# Notebook: designing a nanobody against a bacterial secretion system C-terminal sorting domain-containing protein

The chemical problem was a mixed surface. The target offered strands lined with greasy and aromatic side chains, but lysines stood among them, and a loop at one edge exposed much of its backbone. A binder had to cover the greasy part without leaving the charges unanswered. Both the structures and the outcomes below were computed from modelled interfaces; nothing was measured.

Target sequence: MPSLFKSGQNYPNPFNPSTKIQYRIPNSGYVTLKIYDVLGEEVAALVNKEQAPGTYEINFNASNLTSGIYFYQLKSGNNIQVKKMMLLK

Starting nanobody, the first reference: EVQLVESGGGLVQPGGSLRLSCAASGRTDGTYELGWFRQAPGKGRELVASIDRSDGDPYYPDSVEGRFTISRDNAKRMVYLQMNSLRAEDTAVYYCAALGISREEDLKWYWGQGTQVTVSS

Backbone model:
């Protein structure tokens, strides 16, 4: 991953039921931020749009999800980053 | 794409131990998480251990916490699952898995063929 890419670990982690994900987009482009469950099924899409360069923060509320691990994938141009987060209700 | 081959399954008595091994080959540079899943007859596949490729942080569900340990040897491209204090309900096919990115750029688990673990008197 590029050293300029600042994909923050979600905070708090573990979380219940809300957490924040901070990320940085270095170039304009189409950005997706998707949440997947432990089996690899997409359960949410928090970002799915064109974004300008900058630092962003997204709140994620998992009230309707069960406790366990989840993954989020940030895609911005050619950059893909995946992080693990833990929901403890 | 990554390829995974499990070994070490077998028949064991309750209270016994087994160590599963998983050899990873192919494109391992695109994986984010390694794990072990299991599937008992008539049930869905469930995670029993995972480990982050970058920092090695493990996760265990409550059903196996304290009994199972995931580990890896990056030099040998191996992932292990040490299973202690085995119970009949641990009987299942165990799968090594690697989390990567599909051609459609979605997250996807890549699975081994599985190894049978049977806990029985």
């Amino acid at each position: 991953m590029p050293s300029l890419f600042k994909s923050g670990q979600n905070y708090p982690n573990p979380f219940n039921p809300s957490t924040k994900i901070q990320y940085r987009i270095p170039n304009s482009g189409y950005v997706t931020l998707k949440i997947y469950d432990v089996l690899g099924e997409e359960v949410a899409a928090l970002v799915n749009k064109e974004q300008a360069p900058g630092t962003y923060e997204i709140n994620f509320n998992a009230s309707n999800l069960t406790s366990g691990i989840y993954f989020y994938q940030l895609k911005s141009g050619n950059n893909i980053q995946v992080k693990k987060m833990m929901l403890l209700k | 794409e990554v390829q995974l081959v499990e070994s070490g399954g077998g028949l064991v008595q309750p209270g016994g131990s087994l160590r599963l091994s998983c050899a990873a080959s192919g494109r391992t540079d695109g994986t984010y998480e390694l794990g072990w899943f299991r599937q008992a007859p008539g049930k869905g596949r469930e995670l029993v251990a995972s480990i982050d490729r970058s920092d090695g942080d493990p996760y265990y569900p409550d059903s196996v916490e304290g009994r199972f340990t995931i580990s890896r040897d990056n030099a040998k491209r191996m992932v292990y699952l040490q299973m202690n204090s085995l119970r009949a309900e641990d009987t299942a096919v165990y799968y090594c898995a690697a989390l990567g990115i599909s051609r459609e750029e979605d997250l996807k688990w890549y699975w081994g063929q599985g190894t049978q673990v049977t806990v029985s008197s």

Numbering runs sequentially along each chain, not by an antibody scheme. The target's site comprised strand residues Tyr36, Gly68, Ile69, Phe71, Gln73, Lys75, Ile80, Val82, Lys84 and Met86, plus loop residues Val38, Leu39 and Gly40. Each design below was compared with the reference, meaning the running best.

## 1. Ser50Val, Ile51Asp and Leu107Val

If the binder were given Ser50Val, Ile51Asp and Leu107Val together, it would likely bind the target far worse. The reference was kept. In it, CDR3 Leu107 lay against the target's Tyr36, Phe71 and Val82. In CDR2, Ser50 only grazed the target's Ile69 and Lys84, and Ile51 had no steady contact. The new side chains could not be placed reliably. A plausible inference is that valine, being shorter, filled the greasy patch less well than leucine, though the three effects cannot be separated.

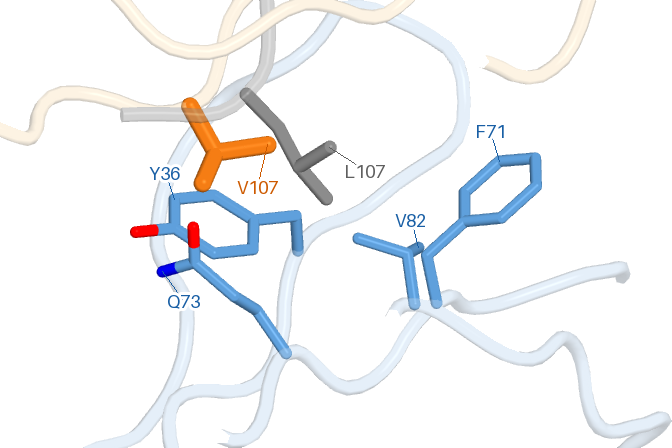
Leu107Val, with the old side chain in gray, the new one in orange and target residues Tyr36, Phe71, Gln73 and Val82 in blue. These views use one predicted model apiece and draw its polar contacts as dashes; some don't hold up in repeat predictions, and the text doesn't count them.

## 2. Tyr32Gln, Ile101Phe and Leu107Met

Note on Tyr32Gln, Ile101Phe and Leu107Met: predicted binding went down, and the reference stayed. CDR1 Tyr32 had rested on the target's Val82, and CDR3 Ile101 on its Ile80. Leu107 again covered Tyr36, Phe71 and Val82. No trustworthy contacts were available for the replacements. Glutamine is more polar than tyrosine, so it probably suited the greasy Val82 less, but the loss belongs to the set as a whole.

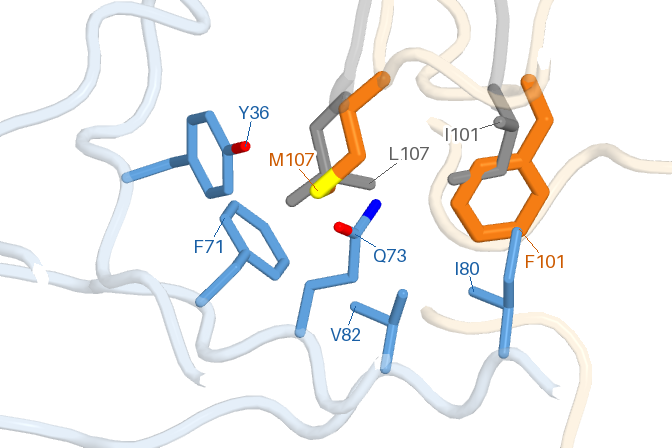
Leu107Met and Ile101Phe, with target residues Tyr36, Phe71, Gln73, Ile80 and Val82.

## 3. Tyr32Phe and Glu33Gly

With the reference as baseline, Tyr32Phe plus Glu33Gly lowered predicted affinity for the target by a large margin. The design was not carried forward. Glu33, in CDR1, had formed a salt bridge with the target's Lys84 while also touching Phe71; its neighbor Tyr32 met Val82. Glycine has no side chain to answer a lysine, which likely contributed, although the model gave no dependable view of the altered loop.

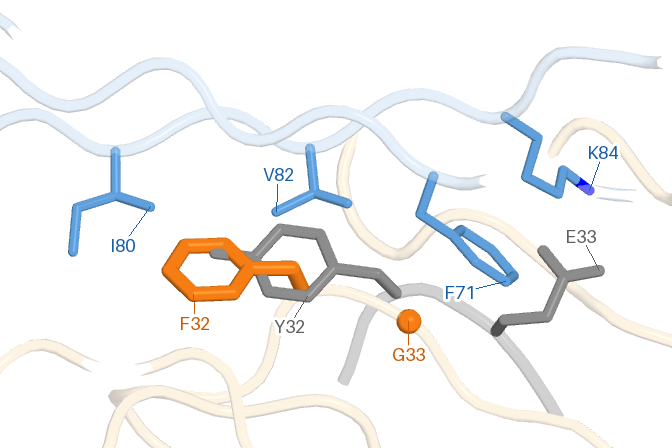
Tyr32Phe and Glu33Gly, with target residues Phe71, Ile80, Val82 and Lys84.

## 4. Tyr59Trp, Asp106Phe and Leu107Ser

Were the binder to take on Tyr59Trp, Asp106Phe and Leu107Ser, the predicted result would be a severe loss of binding. The reference held. CDR2 Tyr59 had covered the target's Ile69 and Met86. Asp106 had paired with the target's Lys34 and hydrogen-bonded to Tyr36, while Leu107 sat on Tyr36, Phe71 and Val82. The new contacts were not resolved with confidence. Serine is small and polar, so it probably left that last greasy patch poorly covered; the other two substitutions may have mattered as well.

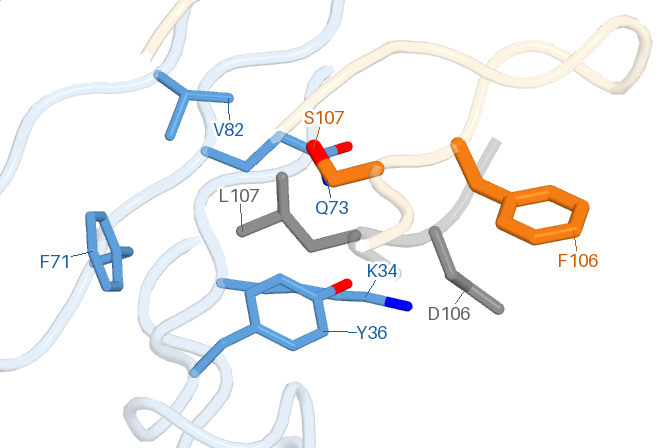
Leu107Ser and Asp106Phe, with target residues Lys34, Tyr36, Phe71, Gln73 and Val82.

## 5. Tyr32Val, Asp52Trp and Asp106Ser

If given Tyr32Val, Asp52Trp and Asp106Ser, the binder would likely bind the target far worse, so the reference remained in place. Tyr32 had contacted the target's Val82, Asp52 in CDR2 had come only marginally near Lys84, and Asp106 had held its salt bridge to Lys34 and hydrogen bond to Tyr36. Where the new side chains settled was uncertain. Serine carries no charge and could not have kept the Lys34 salt bridge, one likely cost among three changes.

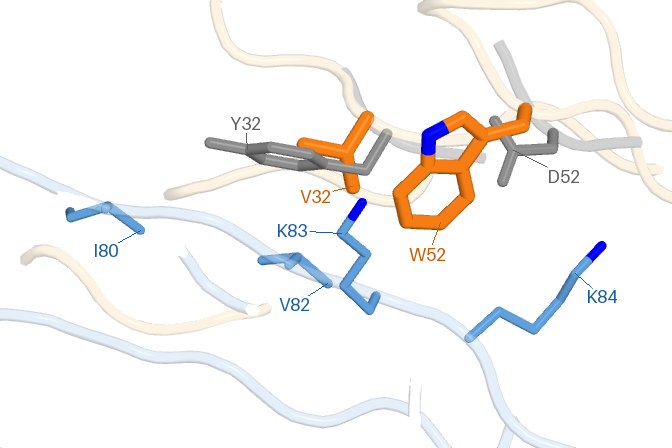
Asp52Trp and Tyr32Val, with target residues Ile80, Val82, Lys83 and Lys84.

## 6. Glu33Arg and Asp52Leu

Note on Glu33Arg and Asp52Leu: predicted binding went down steeply, and the reference was retained. Glu33 had paired with the target's Lys84 and touched Phe71, while Asp52 had sat at the fringe of the same lysine. The model did not settle on a reliable arrangement for either replacement. Arginine is positive, like lysine, so repulsion in place of attraction is a reasonable inference, with any share due to Asp52Leu unknown.

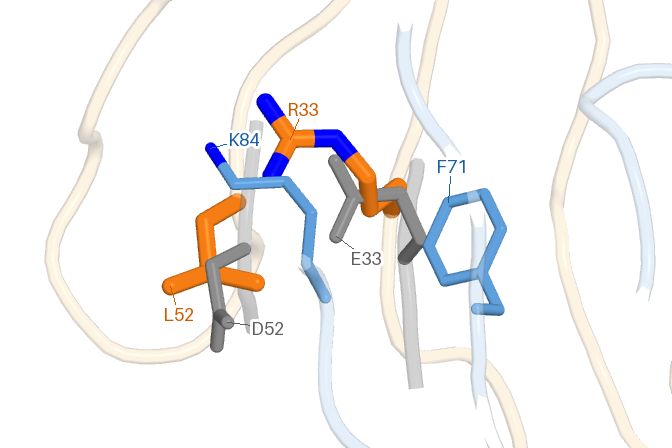
Glu33Arg and Asp52Leu, with target residues Phe71 and Lys84.

## 7. Glu33Ser, Leu99Ile and Asp106Phe

With the reference as baseline, Glu33Ser, Leu99Ile and Asp106Phe together lowered predicted affinity for the target, and the reference was unchanged. Three contacts were at stake: Glu33 with the target's Lys84 and Phe71, CDR3 Leu99 with Phe71, and Asp106 with Lys34 and Tyr36. The substituted interface could not be read with confidence. Serine and phenylalanine are both uncharged, so the loss of two salt bridges to lysines is the simplest inference.

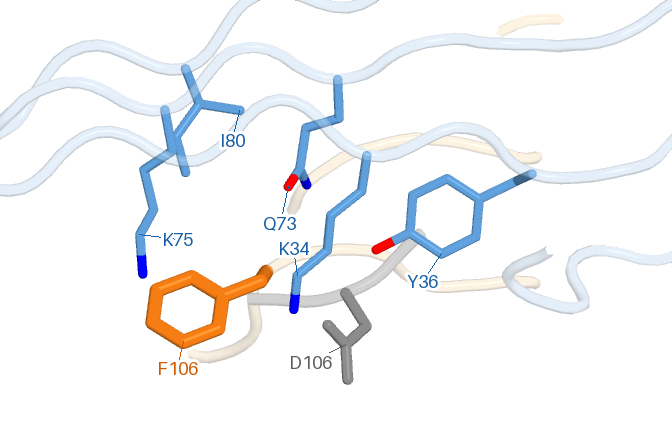
Asp106Phe laid onto the earlier design's pose, with target residues Lys34, Tyr36, Gln73, Lys75 and Ile80.

## 8. Glu33Asp and Ile101Pro

Were the binder to take on Glu33Asp and Ile101Pro, the predicted result would be a loss of binding. Work continued from the same reference. Glu33 had reached both Lys84 and Phe71 of the target, and Ile101 had rested on Ile80. The new contacts were unclear. Aspartate keeps the negative charge but is shorter, so it may have reached Lys84 less well; proline at 101 could equally have been responsible.

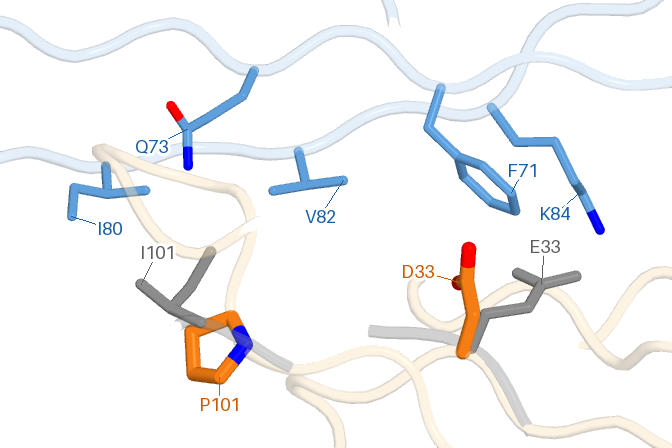
Glu33Asp and Ile101Pro laid onto the earlier design's pose, with target residues Phe71, Gln73, Ile80, Val82 and Lys84.

## 9. Ser50Ala and Leu107Phe

If the binder were given Ser50Ala and Leu107Phe, it would likely bind the target far worse, and the reference was not replaced. Ser50 had made only slight contact with the target's Ile69 and Lys84, whereas Leu107 had covered Tyr36, Phe71 and Val82. No firm placement emerged for the new residues. Phenylalanine is greasy but bulkier than leucine, so a poor fit is the likelier reading, though Ser50Ala was not tested apart from it.

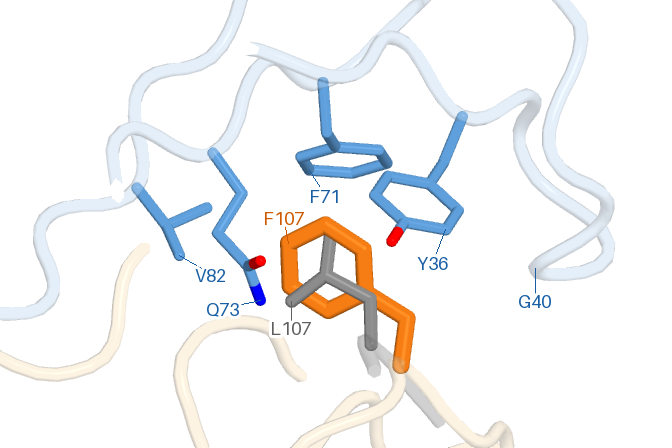
Leu107Phe, with target residues Tyr36, Gly40, Phe71, Gln73 and Val82.

## 10. Asp52Ser

Note on Asp52Ser: predicted binding went up, and this design became the reference. As the only substitution, it can be credited with the gain. Asp52 had made marginal contact with the target's Lys84, and Ser52 did the same. The contacts therefore do not explain the improvement; they show only that a negative charge at this CDR2 position was not needed.

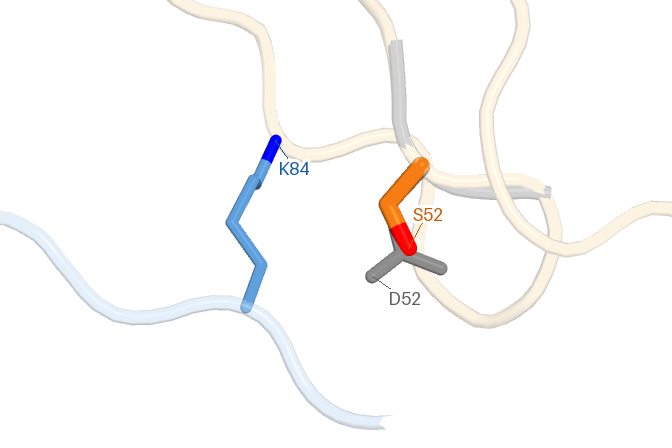
Asp52Ser, with target residue Lys84.

## 11. Thr31Ile and Glu105Asp

With the reference as baseline, Thr31Ile plus Glu105Asp raised predicted affinity for the target, and the pair was carried forward. CDR1 residue 31 had no steady target contact before or after. In CDR3, Asp105 kept what Glu105 had: a backbone hydrogen bond to the target's Gln73, and a salt bridge and side-chain contact with Lys75. It also gained contact with Ile80. Aspartate preserved the charge that answers Lys75, and the added contact may have helped, but the pair was not separated.

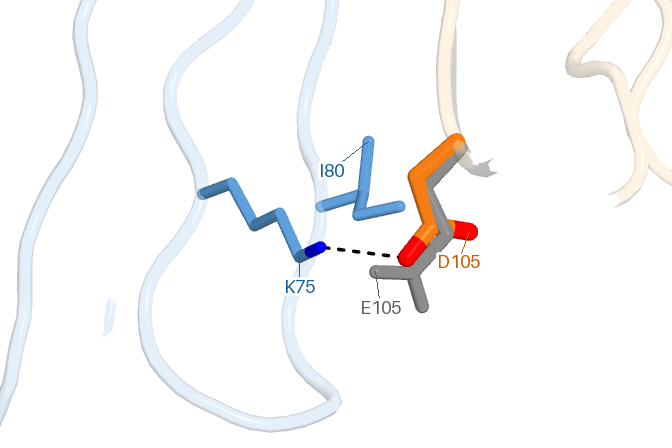
Glu105Asp, with target residues Lys75 and Ile80.

## 12. Tyr32Phe and Leu107Val

Were the binder to take on Tyr32Phe and Leu107Val, the predicted result would be a large loss of binding, so the reference stood. Here the new contacts were legible. Phe32 kept the target's Val82 and added Phe71. Val107 kept Tyr36 and picked up Gln73, but lost Phe71 and Val82. Elsewhere, the binder's Ile101 gained Val82 and its Trp109 gained Val38. The shorter valine's weaker cover of the greasy patch is the likeliest cause, since the contacts show no loss at position 32.

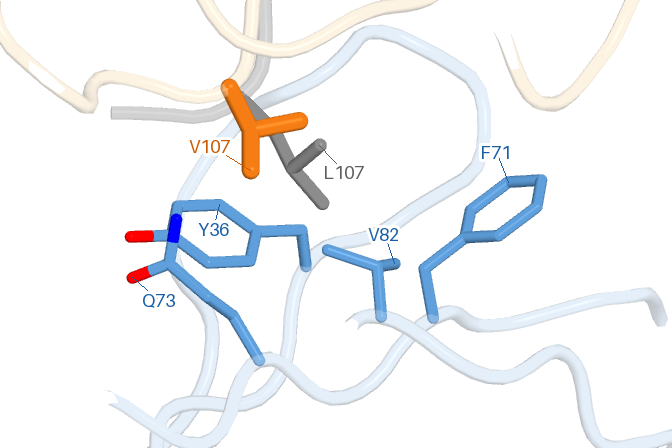
Leu107Val, with target residues Tyr36, Phe71, Gln73 and Val82.

## 13. Tyr32Val and Ser50Tyr

If given Tyr32Val and Ser50Tyr, the binder would likely bind the target far worse, and the substitutions were dropped. Tyr32 had lain against the target's Val82; Ser50 had only brushed Ile69 and Lys84. The resulting contacts could not be assigned reliably. Valine is smaller than tyrosine and lacks its ring, so it probably covered less of Val82, while the much larger side chain at 50 may have crowded the interface.

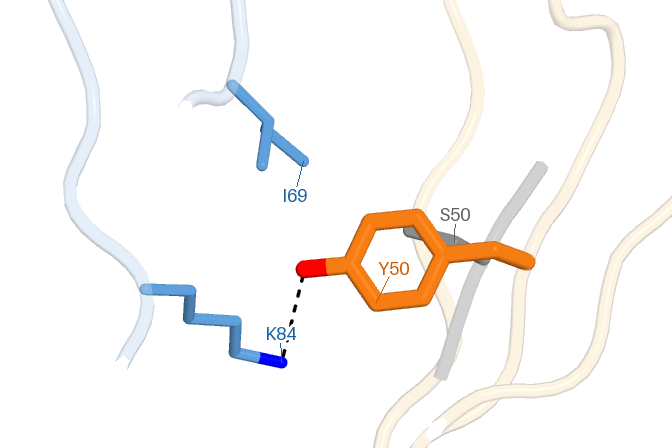
Ser50Tyr, with target residues Ile69 and Lys84.

## 14. Pro58Thr, Ile101Asn and Asp106Arg

Note on Pro58Thr, Ile101Asn and Asp106Arg: predicted binding went up, and the trio entered the reference. Asn101 stayed against the target's Ile80 and added a hydrogen bond to Gln73, a natural partner for a polar side chain. Thr58, in CDR2, came marginally near Lys84, where Pro58 had no steady contact. Asp106 had by then only slight contact with Lys34, Tyr36 and Gln73; Arg106 kept slight contact with the last two. The new hydrogen bond may explain part of the gain, but no single substitution can claim it.

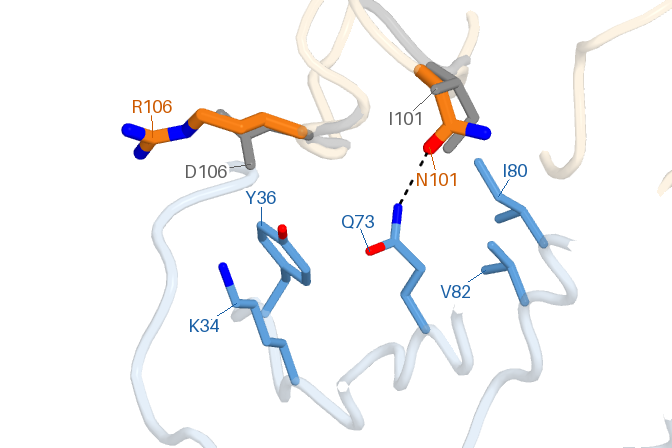
Ile101Asn and Asp106Arg, with target residues Lys34, Tyr36, Gln73, Ile80 and Val82.

## 15. Arg103Glu

With the reference as baseline, Arg103Glu kept predicted affinity for the target about level, and the reference was left as it was. Neither side chain at this CDR3 position had a steady target contact, so even a reversal of charge probably had little to act on.

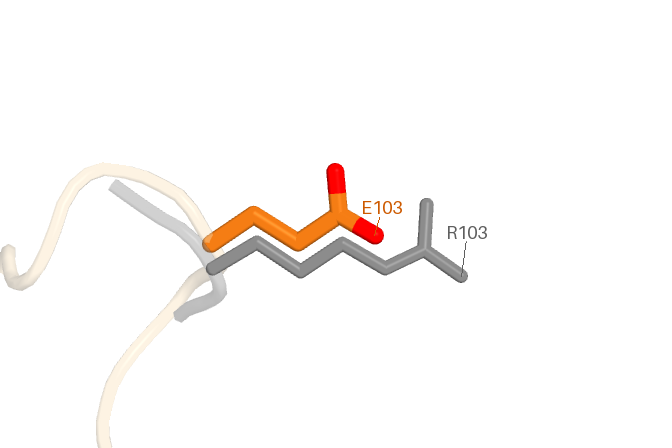
Arg103Glu, with no target residue close enough to be drawn.

## 16. Gly100Lys and Glu104Asp

Were the binder to take on Gly100Lys and Glu104Asp, the predicted result would be essentially no change in binding. The reference stood. Both CDR3 positions lacked steady target contacts before and after, which fits the flat outcome.

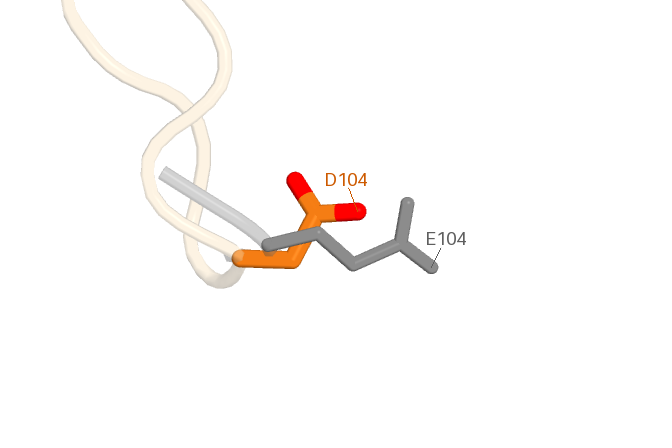
Glu104Asp, with no target residue close enough to be drawn.

## The final design

The overall best was the design from section 14, carrying Thr31Ile, Asp52Ser, Pro58Thr, Ile101Asn, Glu105Asp and Asp106Arg. It was predicted to bind far better than the starting nanobody, with moderate confidence in its modelled interface. That interface also showed an Asp57 salt bridge to the target's Lys84 and a Leu107 backbone hydrogen bond to Tyr36, neither of which was listed for the start.

Final sequence: EVQLVESGGGLVQPGGSLRLSCAASGRTDGIYELGWFRQAPGKGRELVASISRSDGDTYYPDSVEGRFTISRDNAKRMVYLQMNSLRAEDTAVYYCAALGNSREDRLKWYWGQGTQVTVSS

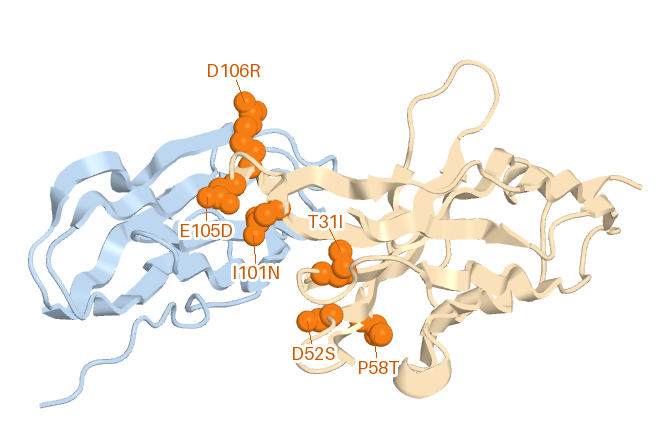
The whole final complex, with the target in pale blue, the binder in pale orange and the side chains that differ from the start as orange spheres.

## What this target wants from a binder

The predictions favored a greasy center with acids facing the lysines. Leu107 was the clearest anchor, against the target's Tyr36, Phe71 and Val82: valine, methionine, serine and phenylalanine there all appeared in losing designs, though always with other substitutions. Tyr32, over Val82, showed a similar pattern with glutamine, phenylalanine and valine.

Acids belonged opposite the lysines. Glu33 met Lys84, and every replacement tried, even aspartate, came in a losing combination. Position 105 needed to answer Lys75, and aspartate served there within a winning pair. Asp57 supported the contact with Lys84. Yet Asp52 near that same lysine was better as serine, so more negative charge was not always an advantage.

Position 101 touched Ile80 and accepted asparagine, which also reached Gln73; phenylalanine and proline there fell in losing sets. Position 106 accepted arginine in a winning set, so its original salt bridge to Lys34 was not essential. At position 50, valine, alanine and tyrosine all accompanied large losses, which argues for caution in changing the small serine.

Phe37, Leu47 and Trp109 covered the Val38 and Leu39 edge and were never varied; keeping them is prudent rather than proven. Leu99 on Phe71 and Tyr59 on Ile69 and Met86 were changed only within losing sets. Positions 100, 103 and 104, away from the target, offered freedom but no predicted gain. What the predictions advise against is trimming or enlarging Leu107, or removing the charge at Glu33.